Scientist: The target is a response regulator from Bacteriovoracaceae, possibly just one domain of it.

Target sequence: MDKKPILLIVDDNADLLEMYQEILQVDGVTTLAASSGAEALSICENNPNIQVIISDNNMGEMSGLQLLEKIKASYKPMPTFYLLTGAFDISEEKLKSMGGRALILKPFDLEAVLEIIKLDFKL

Starting minibinder: PTERDYNTIYRAQKRELMALLREHARAVSAGDEERAAEVKREIFELAKIITIILEERQPVARAAAQ

The predicted pose of the binder on its target:
């Protein structure tokens, strides 16, 4: 059984979201995009094959941490969850206590992030 | 530099990114693996620059409010 990685990127900055989605297709990663936490939840419901979520924290009505909380409550196994942060918004200890994998500091190297994610998809 | 200046720079960089994406597609279609890999590296480097431009546009935080 082939495991095809599906990555969900969540960010309410439309310019960044568009760029990430176009670039990641170059490397052959199947990528879905959500502009809000609510949209991310809807996408997860319709795409149970999502294995990795990368989400910004500072989003309008639902923060990335609130999204993580809802994903943890709804899915077993939970997708691997990375939180994008530009500052010391949250400790990695708090993120991990909520079930998240790690913080990704901005500005990040997309190629390096992709290498980390590909390792996560391998068994 | 003002927010308008950063938006002008961003749009110019975005146009270049789109051109690189087209060039990558052409290289893939032509089976030119070496060229495709070279263009992919350029795409990723430009993506880092664009990310910095968008963060400089709002230095306190990323432009989270759309």
């Amino acid at each position: 059984m082939d495991k095809k990685p599906i990555l969900l990127i969540v960010d309410d900055n439309a310019d960044l979201l568009e760029m990430y989605q176009e670039i990641l297709q170059v490397d052959g990663v199947t990528t879905l995009a959500a502009s809000s936490g609510a949209e991310a939840l809807s996408i997860c419901e319709n795409n149970p094959n999502i294995q990795v979520i990368i989400s910004d924290n500072n989003m309008g009505e639902m923060s990335g941490l609130q999204l993580l909380e809802k994903i943890k409550a709804s899915y077993k196994p939970m997708p691997t969850f990375y939180l994008l942060t530009g500052a010391f918004d949250i400790s990695e200890e708090k993120l991990k206590s909520m079930g998240g994998r790690a913080l990704i500091l901005k500005p990040f190297d997309l190629e390096a992030v992709l290498e980390i994610i590909k390792l996560d998809f391998k068994l | 530099p003002t927010e308008r200046d950063y938006n002008t720079i961003y749009r110019a960089q975005k146009r270049e990114l789109m051109a690189l994406l087209r060039e990558h597609a052409r290289a893939v279609s032509a089976g030119d693996e070496e060229r495709a890999a070279e263009v992919k590296r350029e795409i990723f480097e430009l993506a880092k620059i664009i990310t910095i431009i968008l963060e400089e546009r709002q230095p306190v935080a990323r432009a989270a409010a759309q």

What is the site like?

Colleague: Target M19, I23, P107 and L114 offer nonpolar surface, bordered by charged residues such as D15, E18, E22 and K106. Two binder helices lie against it. All structures and changes in binding here are computed, not measured.

Scientist: The first candidate is S29G/T51S. Binder S29, in helix 1, has no steady contact; T51, in helix 2, rests on target P107.

Colleague: Predicted binding is stronger, making this the parent. S51 only grazes target L16, M19, P107 and F108. A smaller residue may fit more easily, though neither mutation is isolated.

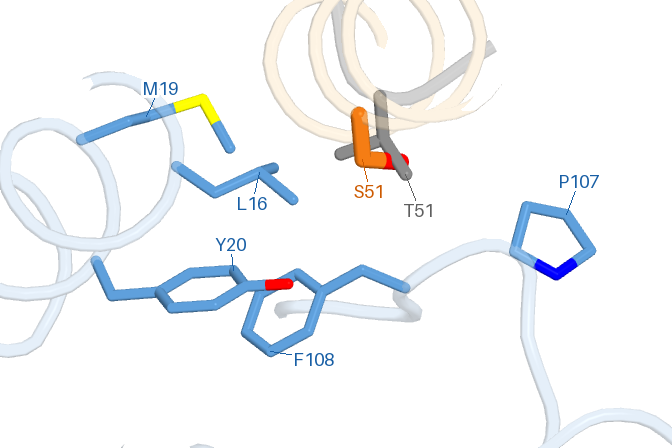
T51S near target L16, M19, P107 and F108, with the old side chain gray, the new orange and the target blue. Here and below, any dashes link polar atoms that lie close in one sampled model; only those that persist from model to model count as bonds in the text.

Scientist: Y10L/L17Y/E55D? Y10 lies against target D15, L17 against M19 and I23, and E55 pairs with target K106.

Colleague: This is a far poorer predicted binder, with no reliable pose. Shortening E55 might strain its salt bridge, but the cause is unresolved.

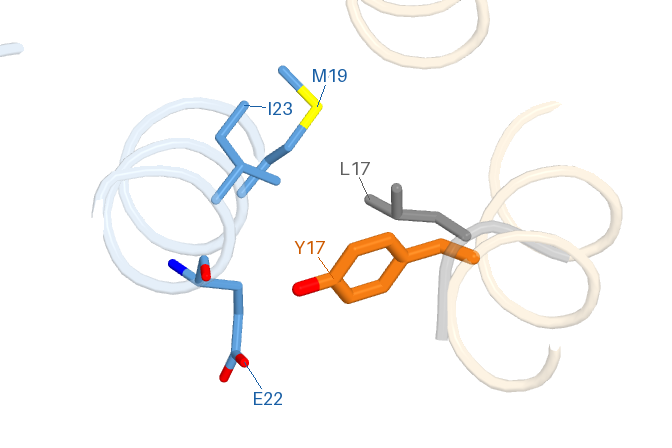
L17Y overlaid on the parent's pose, beside target M19, E22 and I23.

Scientist: F44W/R57K changes helix 2, where F44 covers target L110, E111 and L114, and R57 forms a salt bridge with target D15.

Colleague: Predicted binding is much weaker. W44 reaches target I23 but leaves L114, and K57 makes no lasting contact. Positive charge alone may not replace arginine's longer, forked side chain.

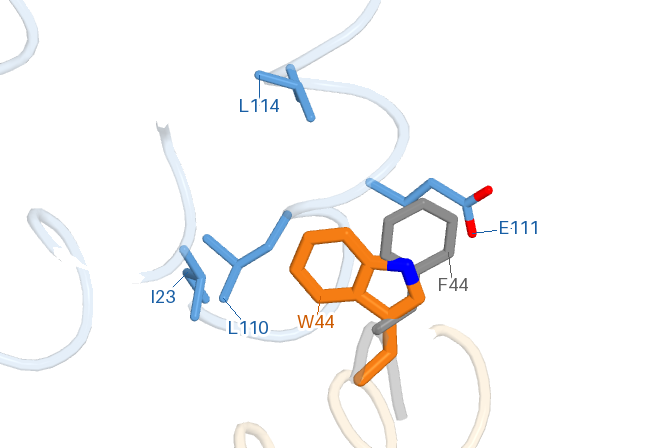
F44W among target I23, L110, E111 and L114.

Scientist: What about L17P/L21V? L17 meets target M19 and I23; L21 just brushes E22.

Colleague: Predicted binding is about unchanged, so the parent stays. The pose shifts, putting P17 on target D15 and M19, and V21 on M19 and E22. New contacts may offset lost ones, including binder K14's bridge to target E18.

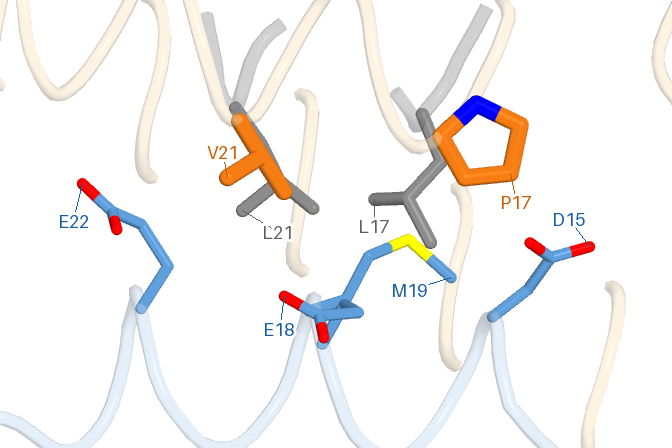
L17P/L21V with target D15, E18, M19 and E22, the parent overlaid on the new pose.

Scientist: L21V/F44L alters that light touch on target E22 and the ring over target L110, E111 and L114.

Colleague: It is expected to hurt badly, and no dependable pose emerges. L21V is tolerated alongside L17P, so suspicion falls on F44L, which may cover too little surface.

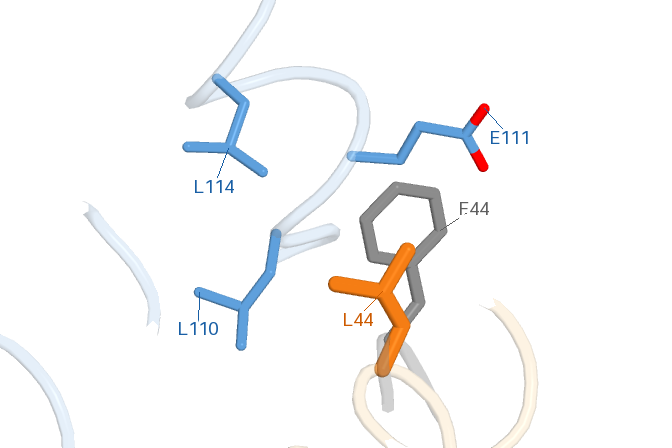
F44L beside target L110, E111 and L114.

Scientist: And I43A/I50L? I43 skims target I23 and L110, while I50 sits on M19.

Colleague: Predicted binding is weaker. A43 still skims target I23 and L50 keeps M19, but binder L17 loses both. The nonpolar cluster may fit less snugly.

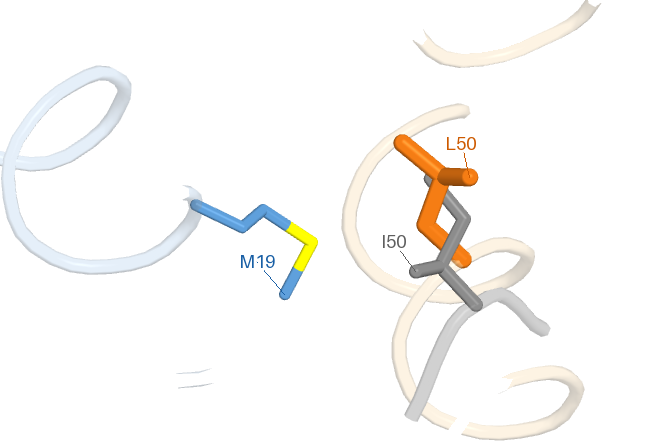
I50L against target M19.

Scientist: Next is F44W/S51V/R57Y. F44 covers target L110, E111 and L114, S51 grazes L16, M19, P107 and F108, and R57 pairs with D15.

Colleague: That makes a much poorer predicted binder. V51 settles on target L16 and M19, but W44 holds only F108 and L110, and Y57 makes no steady contact. The added packing apparently cannot offset the losses.

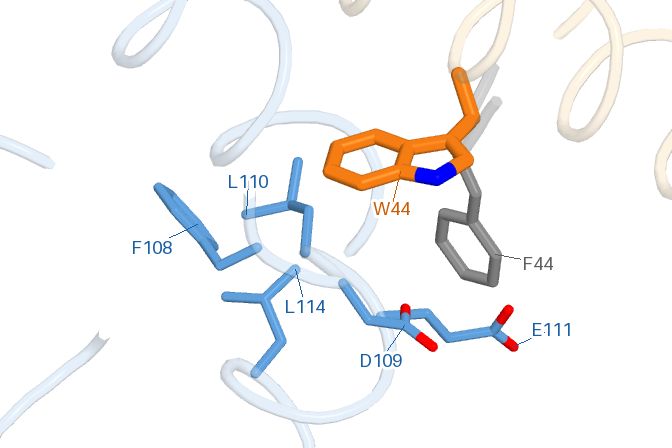
F44W near target F108, D109, L110, E111 and L114.

Scientist: L17V/I50V shortens two residues touching target M19, with L17 also reaching I23.

Colleague: Predicted binding is far weaker, with no trustworthy pose. Trimming both may leave that methionine poorly covered.

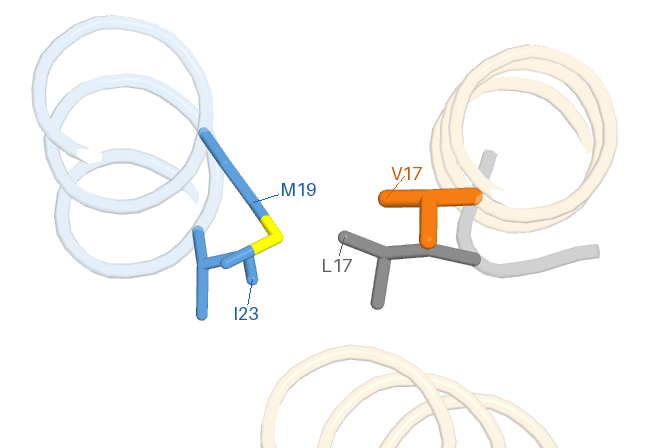
L17V beside target M19 and I23.

Scientist: How about K48I/P59A? In helix 2, K48 leans on target P107 and P59 has no steady contact.

Colleague: These are expected to help greatly and are carried forward. I48 touches target D109, and binder K40 regains target V26 and D27. A59 makes no contact, but replacing proline may steady the helix.

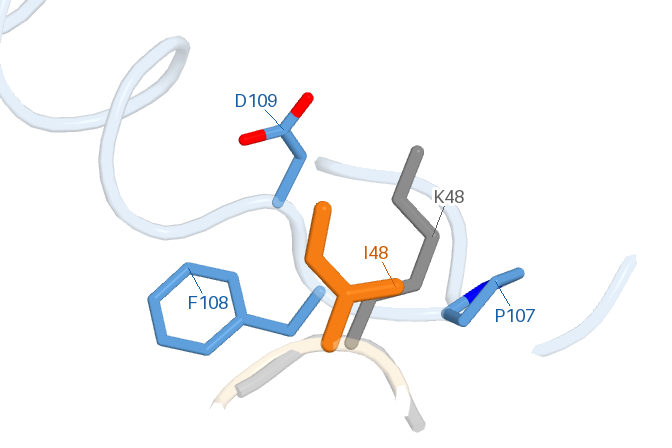
K48I beside target P107, F108 and D109.

Scientist: Y10W/R57E changes two partners of target D15: Y10 by packing, R57 by charge.

Colleague: Predicted binding is much weaker. W10 adds a hydrogen bond to that aspartate, but E57 has no lasting contact. An acid is probably unwelcome beside another acid.

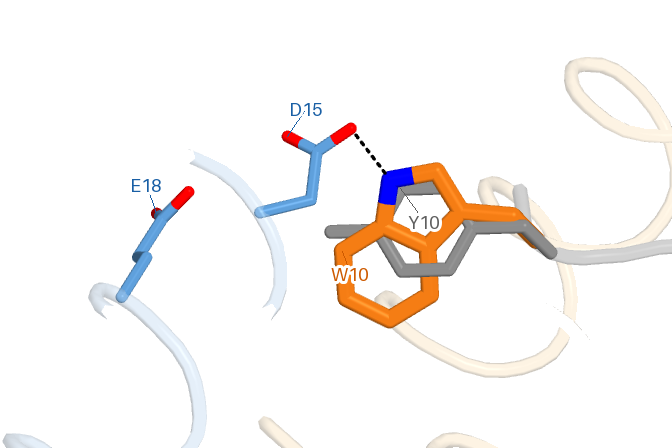
Y10W with target D15 and E18.

Scientist: Y10R/R62A? Y10 rests on target D15; R62 pairs with target D12 and hydrogen-bonds to the backbone of N58.

Colleague: It is a far poorer predicted binder. R10 gains a salt bridge to target D15, while A62 loses both links. Either the missing ring or those links could be responsible.

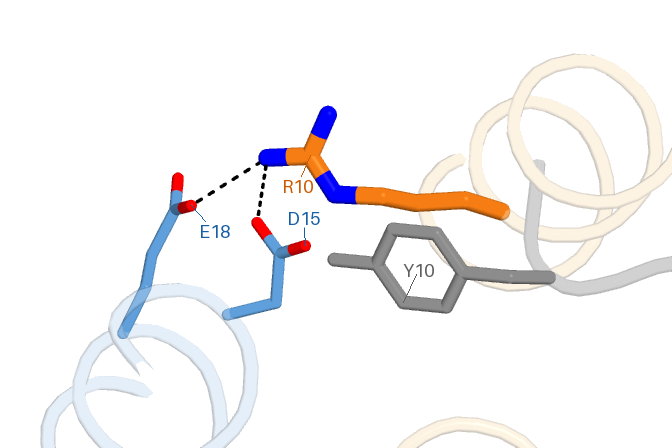
Y10R near target D15 and E18.

Scientist: In K14N/A47M, K14 starts out bridging target E18 and E22, and A47 sits against M19.

Colleague: The pair is expected to hurt severely, and the pose is uncertain. Asparagine lacks the charge, and methionine may crowd the space alanine occupies.

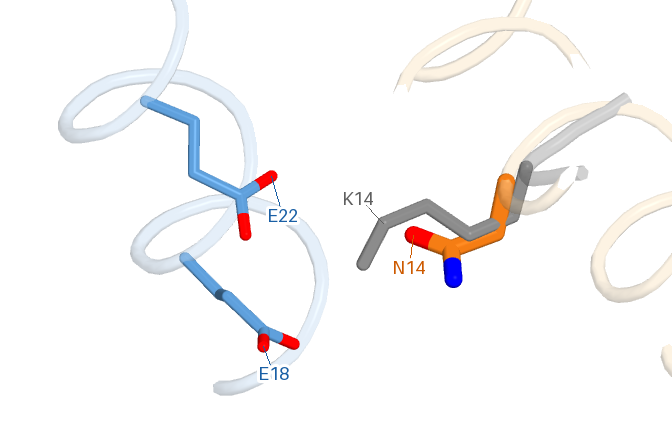
K14N overlaid on the parent's pose, with target E18 and E22.

Scientist: Y10W/R57D again replaces the ring and the salt bridge at target D15.

Colleague: Predicted binding is far weaker. W10 still packs there, D57 makes no steady contact, and binder L17 leaves target M19. Charge repulsion is plausible, though Y10W may share the blame.

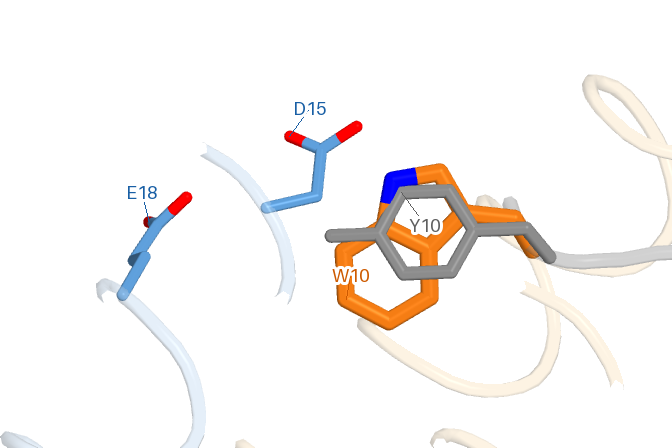
Y10W beside target D15 and E18.

Scientist: What of M18F/L54N/E55A? Binder M18 touches target E22. L54 covers target D15 and L16, its backbone bonding to N13. E55 pairs with target K106, near the like-charged D11.

Colleague: This is a much poorer predicted binder, lacking a credible pose. Losing leucine's packing and the salt bridge may outweigh any relief from repulsion.

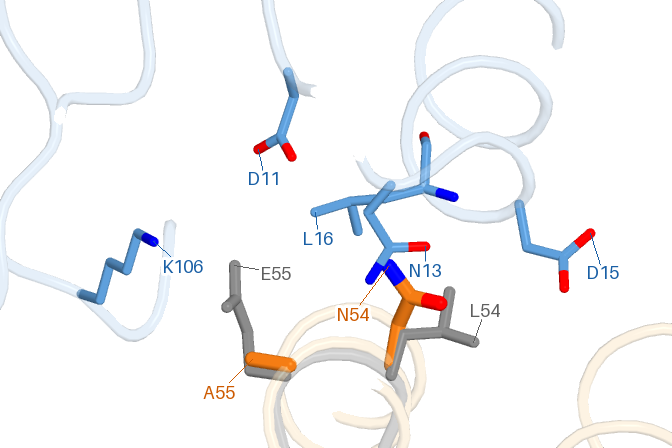
L54N/E55A overlaid on the parent's pose, with target D11, N13, D15, L16 and K106.

Scientist: L17F/K40M/R62L? L17 meets target M19 and I23, K40 holds V26 and D27, and R62 links to D12 and N58.

Colleague: Predicted binding holds roughly level, and the parent remains. F17 adds target E22, M40 keeps only V26, and L62 loses its links. Either the ring compensates or those polar contacts matter little, which would implicate Y10R in the Y10R/R62A result.

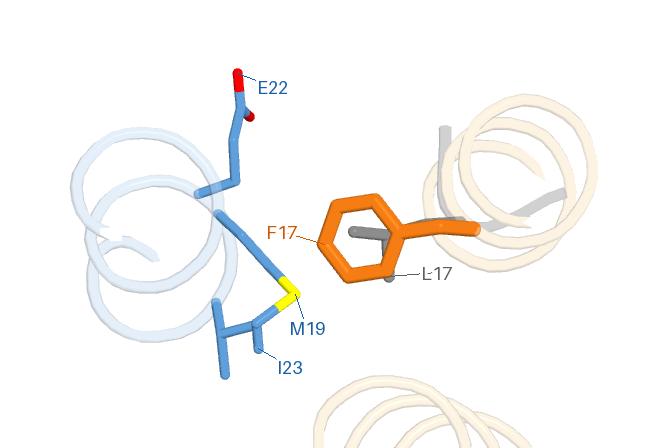
L17F against target M19, E22 and I23.

Scientist: Consider E23Q/E45R/I48K. Binder E23 and E45, one in each helix, have no steady contacts; I48 touches target D109.

Colleague: Predicted binding is stronger, so this becomes the parent. K48 returns to target P107, and binder A47 gains target L110. Q23 and R45 make no steady contact, but a more positive binder may suit this acidic target. The reversal also hints that P59A drove the earlier gain.

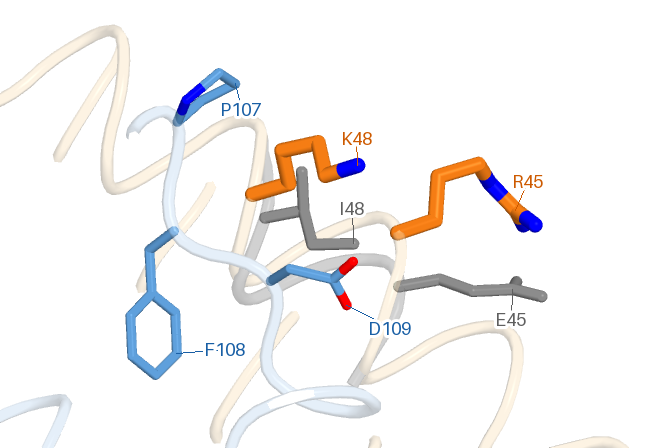
I48K/E45R near target P107, F108 and D109.

Scientist: K14V/R57L? K14 pairs with target E18 and E22, and R57 with D15.

Colleague: These are expected to hurt greatly. Neither new residue keeps a steady contact, and binder R62 loses target D12. Nonpolar side chains presumably leave those acids without partners.

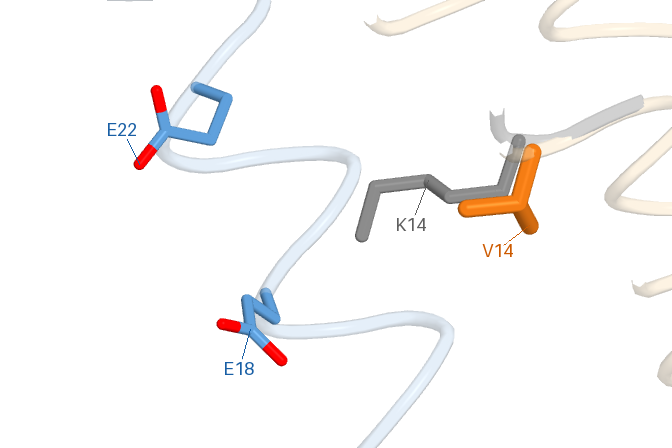
K14V beside target E18 and E22.

Scientist: Which design is best overall, and what does this target want?

Colleague: The one carrying E23Q/S29G/E45R/T51S/P59A, a far better predicted binder than the start, with a confidently modelled interface.

Final sequence: PTERDYNTIYRAQKRELMALLRQHARAVGAGDEERAAEVKREIFRLAKIISIILEERQAVARAAAQ

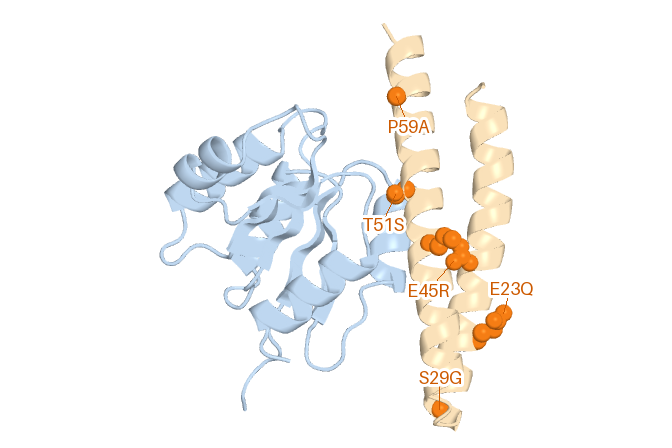
The final complex, with the target pale blue, the binder pale orange and side chains differing from the start as orange spheres.

Colleague: The predictions favor a closely fitted nonpolar center: binder L17, a small A47 and I50 around target M19, F44 across target L110, E111 and L114, and L54 on target L16. Position 17 has some latitude, and serine seems to suit 51.

Around that center, they favor complementary charges: binder K14 facing target E18 and E22, E55 facing K106, and R57 facing D15, with Y10 packed alongside. Gains may also come from positions without contacts, by removing a helix proline or surplus acids.

Because mutations come in groups, individual roles remain inferences. Still, the predictions argue against replacing Y10, K14 or R57, resizing F44, enlarging A47, or trimming both L17 and I50.